Substitutions in a nanobody against a bacterial DUF4332 domain-containing protein

Target, the DUF4332 domain-containing protein: MGNGTTRKRVIKYTEVKKKMATKKERTRSYPIKTIEGINKVHAGKLARVDIKTTGALLKHSITRRDREELAKKAGISKKLILEWANLSDLLRIKGVGEEYSDMLEEVGVDTVKELKMRNVGNLHPAIKNYCDKSRLVRKAPSQKQVASWITQAKVMKPMLKY

Starting nanobody, numbered sequentially along the chain: QVQLQESGGGLVQAGGSLRLSCAASGRLFSVKAMGWFRQAPGKEREFVAAIRIVGGITYDADSVKGRFAISRDNAKNTVYLQMNSLKPEDTAVYYCAAKVTRVDEFGEEDMNYWGQGTQVTVSS

This is the structural model for those sequences.
């Protein structure tokens, strides 16, 4: 363990405690094109500013100012940057991939912040109803899976600031 | 993973009408809007019309306003472009496009999937 913050590279095993889970535990990151809305043109623009993963996009999109600066540098609208940052944030949740993150958006859960506030008893039926009506989703998640996502959202370190 | 298939193009006299269809298949749950672009010879591809999947709000380019109408058959995942009062200037390849982002921006670079295009030729 750890140590506090002692040196640049130093890590305290320990202190970071403990709790402090390794960064890796909560920073699931995927190739940027995992986000369906990011086409070749967008991916190229993001690559020119060294953003090639969802984790990198999220990290450079934390504040409103960060997102505005990134939008300017990449030549991509700030609304798109925010949309993709929200998706990147949702993708941090174990069991939520591209398909389920898009599904969550469709039932009004655009952000991790919104997800942690939802009740599984209301959210799961809404998801099931969407999946049944759309007939485009192959398999609705179980109530247990949705409950797990909400629990994860409640304990995750918040990243995006609005 | 979305496929778009246009149909309905062809040759028509000035003043006439055509109806284009675009059938969508594949992973459609993410599609937020569908629309039409066109490209005349020697010109850049330009926006014509779009319709949002939820709510059915439509958008038209000024050059076709009042003459073209976009609509959608919810049950068939098909979008239509009714083109009336056609002019020689409407001659172009017409492309169906779909976007999976929620923002209301309909530039060429904002689209995620494209069809192969269908030729519309308006003779004088």
């Amino acid at each position: 363990m750890g140590n506090g913050t002692t040196r640049k590279r130093v890590i305290k095993y320990t202190e970071v405690k403990k709790k402090m889970a390794t960064k890796k535990e909560r920073t699931r990151s995927y190739p940027i094109k995992t986000i369906e809305g990011i086409n070749k043109v967008h991916a190229g623009k993001l690559a020119r500013v060294d953003i090639k993963t969802t984790g990198a996009l999220l990290k450079h999109s934390i504040t409103r100012r960060d997102r505005e600066e990134l939008a300017k540098k990449a030549g991509i609208s700030k609304k798109l940057i925010l949309e993709w940052a929200n998706l990147s944030d949702l993708l941090r949740i174990k069991g939520v991939g591209e398909e389920y993150s898009d599904m969550l958006e469709e039932v009004g859960v655009d952000t991790v912040k919104e997800l942690k506030m939802r009740n599984v008893g209301n959210l799961h039926p809404a998801i099931k109803n969407y999946c049944d009506k759309s007939r485009l989703v192959r398999k609705a998640p179980s109530q247990k899976q949705v409950a797990s996502w909400i629990t994860q959202a409640k304990v995750m370190k918040p990243m995006l600031k609005y | 993973q979305v496929q778009l298939q246009e149909s309905g193009g062809g040759l028509v006299q000035a003043g006439g009408s055509l109806r284009l269809s675009c059938a969508a298949s594949g992973r459609l749950f993410s599609v937020k809007a569908m629309g039409w672009f066109r490209q005349a010879p020697g010109k850049e591809r330009e926006f014509v019309a779009a319709i949002r999947i939820v709510g059915g709000i439509t958008y038209d380019a000024d050059s076709v306003k009042g003459r073209f109408a976009i609509s959608r058959d919810n049950a068939k995942n098909t979008v239509y472009l009714q083109m009336n009062s056609l002019k020689p200037e409407d001659t172009a390849v017409y492309y169906c496009a779909a976007k999976v982002t929620r923002v209301d921006e309909f530039g060429e670079e904002d689209m995620n999937y494209w069809g192969q295009g269908t030729q519309v030729t308006v003779s004088s």

Every structure described here, and every gain, loss or lack of change, is estimated by computation rather than measured.

1. What happens when the starting nanobody has phenylalanine in place of Tyr113? Prediction: The substitution is predicted to weaken binding. Tyr113, in the binder's CDR3 loop, lies against target Glu36 and hydrogen bonds to it. Phenylalanine lacks the hydroxyl and only grazes that glutamate, while binder Leu28 loses its contact with target Leu136. These losses, with nothing gained in exchange, probably account for the result. The starting design remains the baseline.

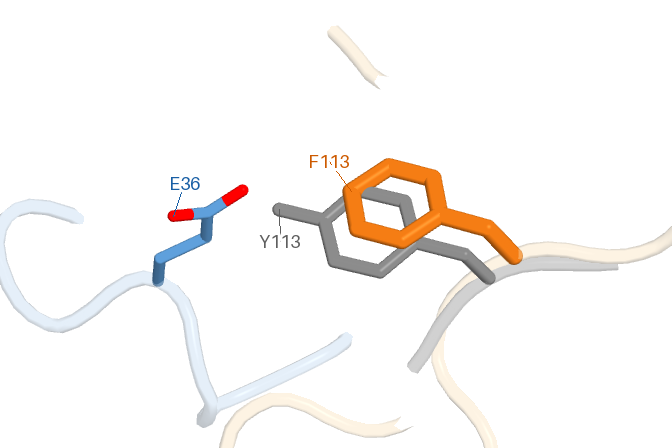
Phenylalanine in place of Tyr113 beside target Glu36, with the old side chain gray, the new one orange and the target blue. Each close-up shows one of several predicted models, with close polar atoms joined by dashes; the text goes by what most predictions agree on, which may be fewer bonds.

2. How does leucine in place of Val100, also in CDR3, affect the binder? Prediction: The modelled interaction gets stronger. Both side chains rest against target Glu36, and the longer leucine may fit better along its nonpolar carbons. The contacts do not explain the gain, since binder Leu28 parts from target Leu136, Phe29 from target Asp102, and Tyr113 loses its hydrogen bond to Glu36. That bond is apparently dispensable here. This variant becomes the baseline.

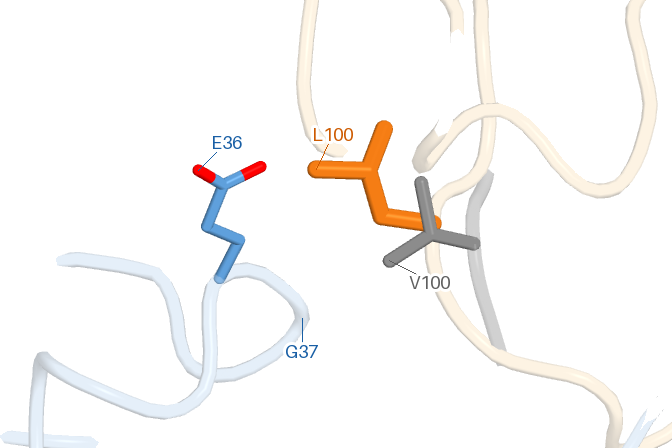
Leucine in place of Val100, with target Glu36 and Gly37.

3. What follows from arginine in place of Ser30, leucine in place of Glu109 and glutamine in place of Asp110? Prediction: Together they are predicted to boost binding. In CDR1, Ser30 offers a hydrogen bond to target Glu36, whereas the long, positive arginine forms salt bridges with Glu36 and Glu98 and touches Glu99. In CDR3, Leu109 gives up a salt bridge to target Lys45 but keeps the backbone hydrogen bond to Asn39. Binder Gln110 settles against target Leu80, and Leu100 now reaches target Gly37. Matching the acidic patch with a positive charge is a plausible benefit, although no substitution is tested alone. All three are carried forward.

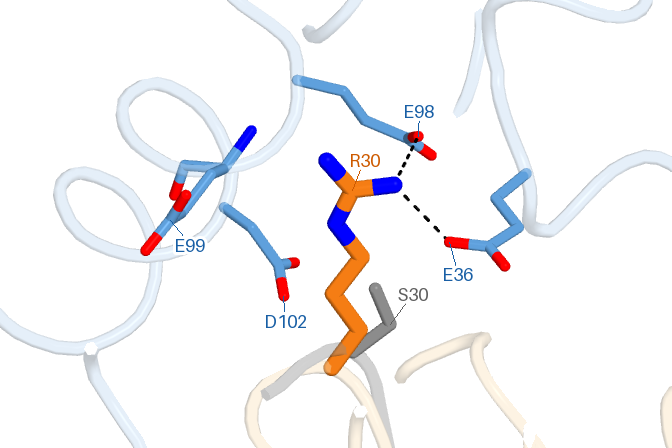
Arginine in place of Ser30, with target Glu36, Glu98, Glu99 and Asp102.

4. How does the binder fare with lysine in place of Arg30, lysine in place of Arg102 and glutamine in place of Glu105? Prediction: It underperforms severely in silico and cannot be placed reliably on the target. In the baseline, Arg30 pairs with target Glu36 and Glu98, Arg102 pairs with target Glu105 and Asp110, and the binder's own Glu105 hydrogen bonds to target Ser77. Lysine retains the charge but lacks arginine's broad hydrogen-bonding tip. That may matter, but the three effects cannot be separated. The baseline stays.

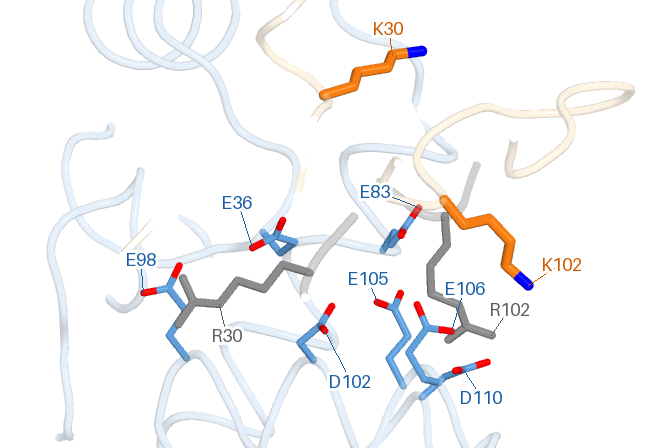
Lysines in place of Arg30 and Arg102, with target residues including Glu36, Glu83, Glu98, Glu105 and Asp110.

5. What is the effect of arginine in place of Phe29, glycine in place of Leu109 and alanine in place of Asn112? Prediction: The combination is predicted to be very harmful, and no dependable bound structure emerges. It removes the ring that lies against target Glu99 and Leu136, along with the asparagine that bonds to the backbone of target Gly37. Glycine could also loosen the stretch of binder backbone that meets target Asn39. Any of these might contribute, and none is kept.

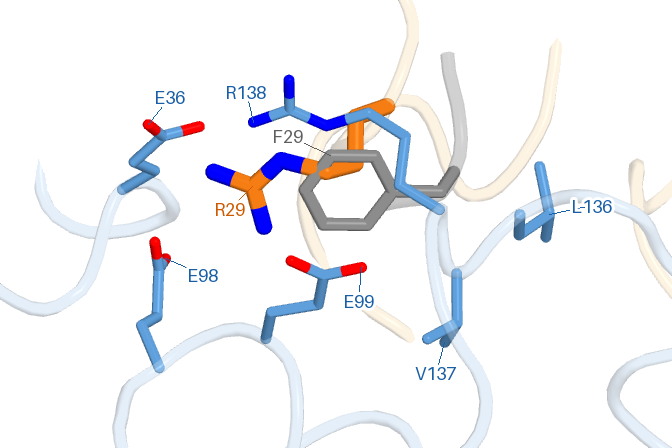
Arginine in place of Phe29, with target residues including Glu98, Glu99, Leu136 and Arg138.

6. What does phenylalanine in place of Leu100 do? Prediction: The modelled interaction gets much weaker. Leucine sits against target Glu36 and Gly37, while the phenylalanine variant has no trustworthy placement. Because glycine has no side chain, the binder here lies close to the target's backbone, where a rigid aromatic ring may be too bulky. Leucine is retained.

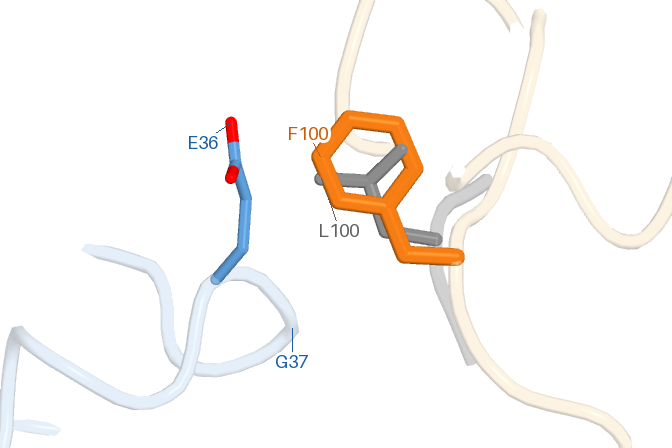
Phenylalanine in place of Leu100, beside target Glu36 and Gly37.

7. What comes of tyrosine in place of Phe29, tyrosine in place of Arg102 and proline in place of Val103? Prediction: This set is predicted to diminish binding greatly, leaving the bound arrangement uncertain. Baseline Phe29 touches target Glu99 and Leu136, Val103 touches target Lys79 and Leu80, and both Arg102 and Val103 make backbone hydrogen bonds to target Glu83. Tyr102 cannot form arginine's salt bridges, and proline has no backbone NH to donate. The CDR3 substitutions are therefore reasonable suspects, though neither is isolated. The baseline is unchanged.

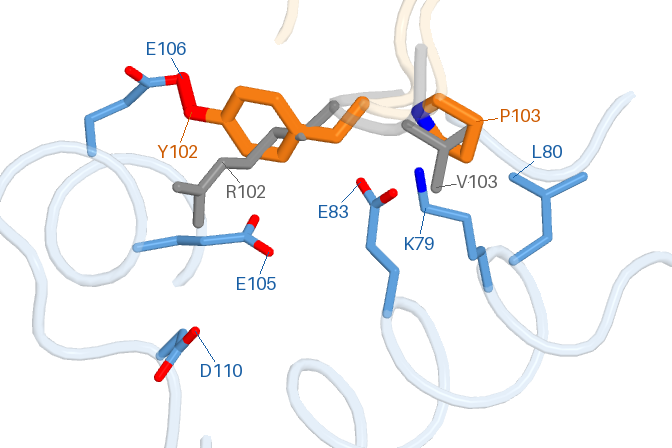
Tyrosine in place of Arg102 and proline in place of Val103, with target residues including Lys79, Leu80, Glu83 and Glu105.

8. How does isoleucine in place of Leu100 compare with the baseline? Prediction: It underperforms by a wide margin in silico. Leucine's contacts with target Glu36 and Gly37 give way to a complex too uncertain to interpret. The two side chains are the same size and similarly hydrophobic, so shape is the likely difference. Isoleucine branches next to the backbone, as does the valine that leucine outperforms in variant 2. Leu100 stays.

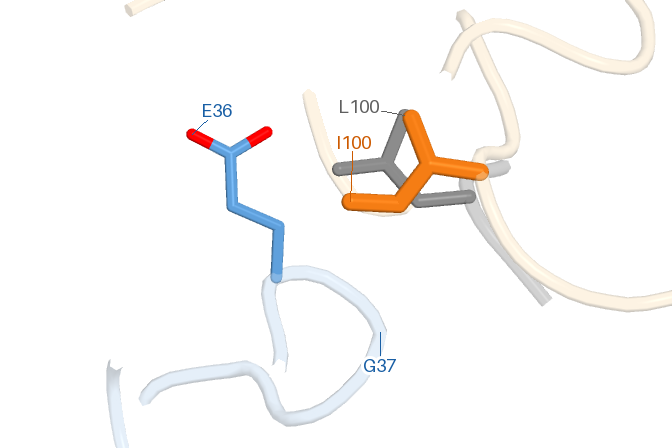
Isoleucine in place of Leu100, beside target Glu36 and Gly37.

9. What if the binder has threonine in place of Glu105 and asparagine in place of Leu109? Prediction: The pair is predicted to weaken binding sharply. Binder Glu105 hydrogen bonds to target Ser77, but the shorter threonine finds no lasting partner. Asn109 only brushes target Asn39 and His42, and the backbone hydrogen bond to Asn39 is gone. Even a backbone bond can depend on how side chains position a loop, although each substitution's share is unknown. Neither is adopted.

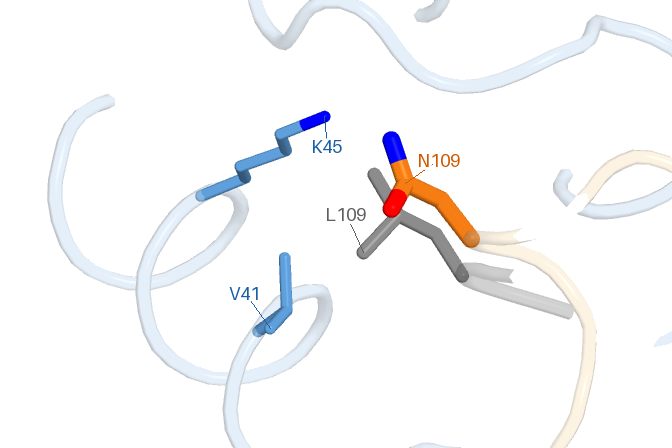
Asparagine in place of Leu109, with target Val41 and Lys45.

10. What results from isoleucine in place of Leu28 and tyrosine in place of Phe29? Prediction: These CDR1 substitutions are predicted to be helpful. Tyr29 preserves the ring's contacts with target Glu99 and Leu136 and adds a hydrogen bond to Glu99. Position 28 goes from skimming Leu136 to having no persistent contact. Binder Arg30 lies less closely against target Glu98 but gains a salt bridge to Asp102, and binder Arg102 gains one to target Glu83. A hydroxyl suits this acidic neighborhood, though Ile28 could contribute indirectly. Both enter the baseline.

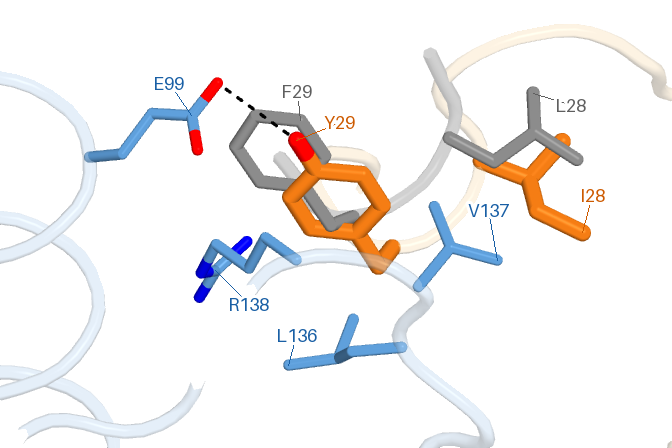
Tyrosine in place of Phe29 and isoleucine in place of Leu28, with target Glu99, Leu136, Val137 and Arg138.

11. What happens with histidine in place of Arg30, aspartate in place of binder Glu105 and lysine in place of Leu109? Prediction: The modelled interaction gets far weaker, with no reliable geometry to inspect. Mostly neutral histidine is unlikely to reproduce the salt bridges to target Glu36, Glu98 and Asp102, and aspartate may fall short of target Ser77. Lysine introduces charge where Leu109 now touches the target's nonpolar Val41. These possible causes remain entangled, and the baseline stands.

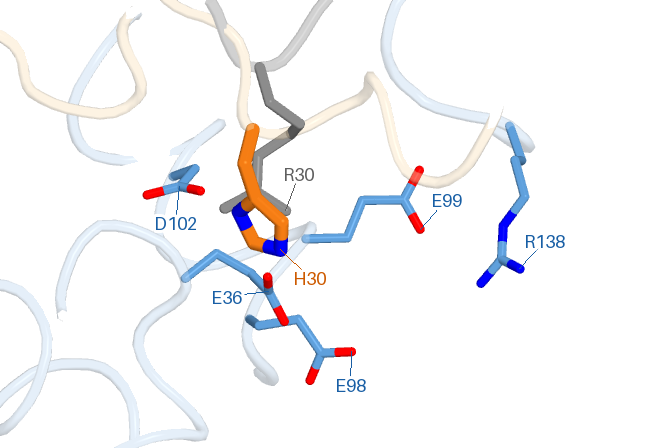
Histidine in place of Arg30, with target Glu36, Glu98, Glu99, Asp102 and Arg138.

12. How does the baseline respond to phenylalanine in place of Tyr29 and serine in place of Arg30? Prediction: Restoring these starting residues is predicted to be highly harmful, and the variant has no convincing placement. It lacks both the hydroxyl that bonds to target Glu99 and the charge that pairs with target Glu36, Glu98 and Asp102. Yet the starting design forms a modelled interface with the same two residues, so their effect seems to depend on the surrounding sequence. Tyr29 and Arg30 remain.

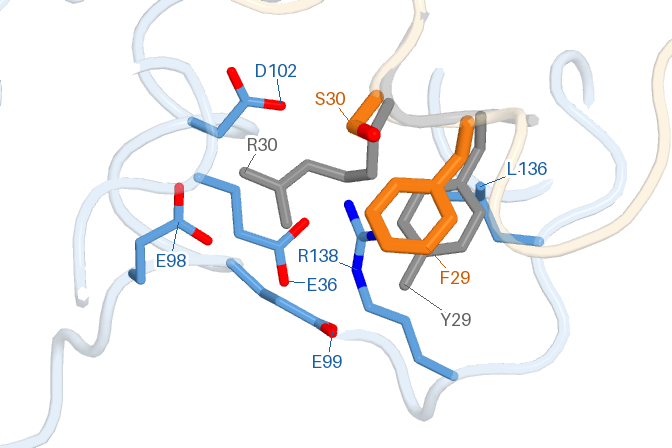
Phenylalanine in place of Tyr29 and serine in place of Arg30, laid onto the earlier design's pose near target Glu36, Glu98, Glu99, Asp102 and Leu136.

13. What does threonine in place of Arg27, in CDR1, change? Prediction: It is predicted to diminish binding substantially. Arg27 forms salt bridges with target Glu36 and Glu99, whereas the short, neutral threonine holds no steady contact. The binder also shifts, so that Arg30 no longer presses against target Asp102, nor Leu100 against target Gly37. Arg27 may thus help set the orientation of both loops, and it is kept.

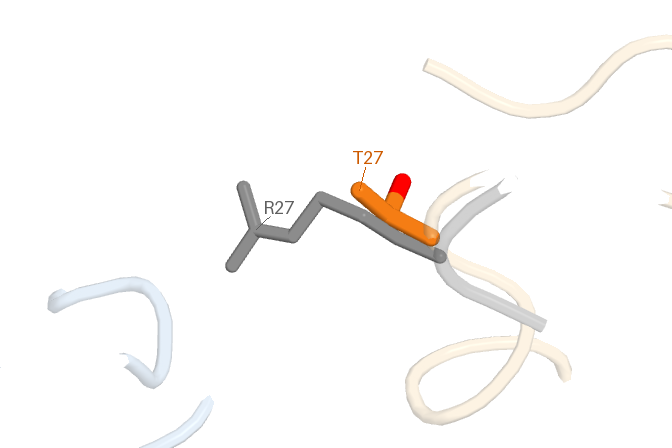
Threonine in place of Arg27, with the old binder laid onto the new pose and no target residue near enough to draw.

14. What about lysine in place of Arg27 together with alanine in place of Leu100? Prediction: This variant greatly underperforms in silico. Despite its charge, Lys27 does not maintain the salt bridges to target Glu36 and Glu99. Ala100 still touches Glu36 but no longer reaches Gly37. Binder Arg30, Asn112 and Tyr113 gain contacts with Glu36, while Tyr29 loses its hydrogen bond to Glu99 and Arg30 lets go of target Asp102. Arginine's tip and leucine's reach may both matter, but their effects are mixed here. The baseline holds.

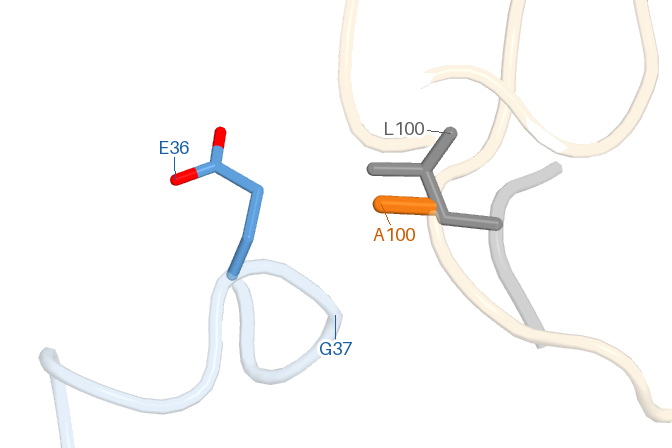
Alanine in place of Leu100, beside target Glu36 and Gly37.

15. What is the effect of glutamine in place of binder Glu105 on its own? Prediction: The modelled interaction gets weaker. Both residues hydrogen bond to target Ser77, so the contacts offer no explanation. One possibility is that a negative charge is useful near target Lys79, or makes a better acceptor for the serine hydroxyl. Glutamate is retained.

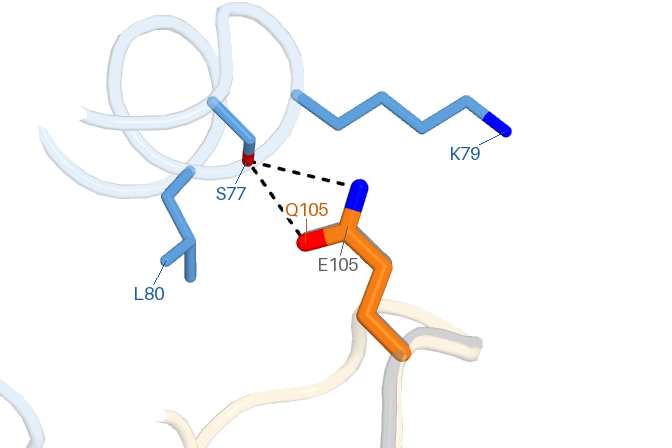
Glutamine in place of binder Glu105, with target Ser77, Lys79 and Leu80.

16. How does asparagine in place of Arg30 fare? Prediction: It is predicted to be harmful. Asparagine hydrogen bonds to target Glu36 and Asp102, but arginine forms salt bridges with both and also with Glu98. Binder Arg27 loses its bridge to target Glu99 as well. Neutral hydrogen bonds appear to be an incomplete substitute for charge pairing in this patch, and Arg30 stays.

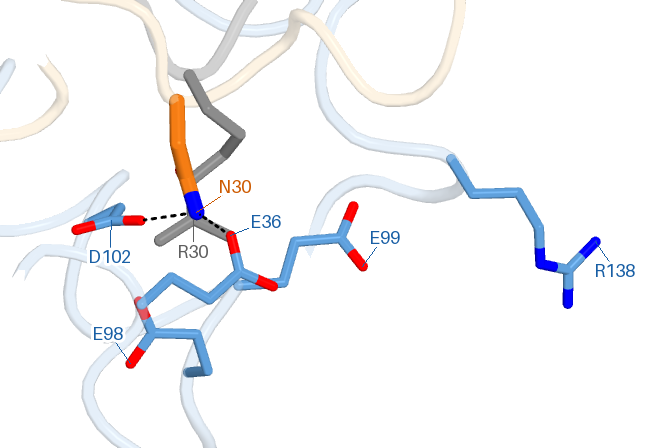
Asparagine in place of Arg30, with target Glu36, Glu98, Glu99, Asp102 and Arg138.

17. What does serine in place of Arg30 do by itself? Prediction: It is predicted to weaken binding. Arginine's salt bridges are reduced to a hydrogen bond with target Glu36. Binder Tyr29 picks up contact with target Arg135, but it and Arg27 lose their bonds to target Glu99, and Leu100 withdraws from target Gly37. The decline is smaller than in variant 12, suggesting that the Tyr29 hydroxyl helps when position 30 is serine, although the contacts do not show how. The baseline is kept.

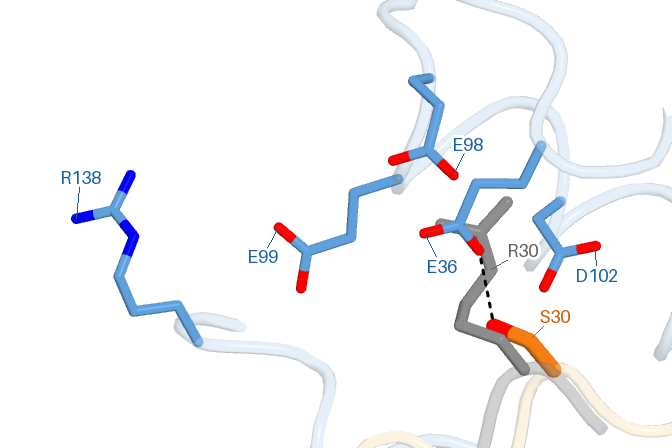
Serine in place of Arg30, with target Glu36, Glu98, Glu99, Asp102 and Arg138.

The best design overall is variant 10, which differs from the start by carrying Ile28, Tyr29, Arg30, Leu100, Leu109 and Gln110. It far outperforms the starting nanobody in silico, and its interface is modelled with confidence.

Its sequence is: QVQLQESGGGLVQAGGSLRLSCAASGRIYRVKAMGWFRQAPGKEREFVAAIRIVGGITYDADSVKGRFAISRDNAKNTVYLQMNSLKPEDTAVYYCAAKLTRVDEFGELQMNYWGQGTQVTVSS

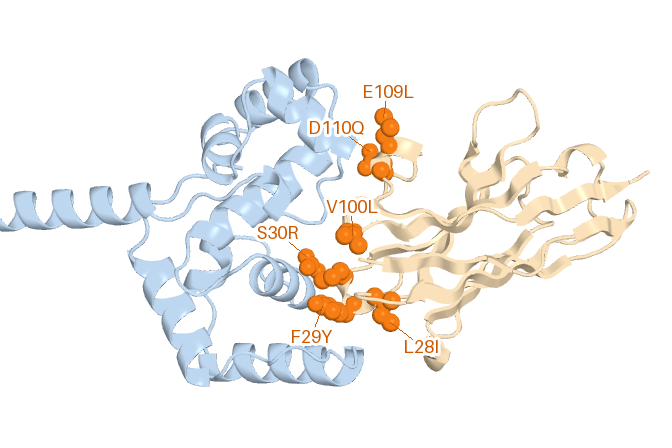
The whole final complex, with the target pale blue, the binder pale orange and the side chains that differ from the start as orange spheres.

Against this target, the predictions favor long, positive side chains facing the acidic surface. Binder Arg27 pairs with target Glu36 and Glu99, and Arg30 with target Glu36, Glu98 and Asp102; single substitutions support arginine at both positions. Binder Lys32 pairs with target Asp102 and Glu106, and Arg102 with target Glu83, Asp102, Glu105 and Glu106, although neither is tested alone. At position 29, the favored tyrosine combines a ring against target Leu136 with a hydroxyl for Glu99.

In CDR3, the predictions favor leucine at position 100, against target Glu36 and Gly37, and glutamate at position 105, beside target Ser77. Binder Thr101 and Val103 cover target Leu80, the backbones of Leu109 and Met111 bond to target Asn39, and Asn112 bonds to the backbone of target Gly37. The models argue against short, neutral residues at positions 27 and 30, against valine, isoleucine or phenylalanine at 100, and against removing the charge at 105. On the less certain evidence of combined substitutions, they also discourage exchanging the interface arginines for lysine, or placing proline at 103 or glycine at 109, where the binder's backbone meets the target.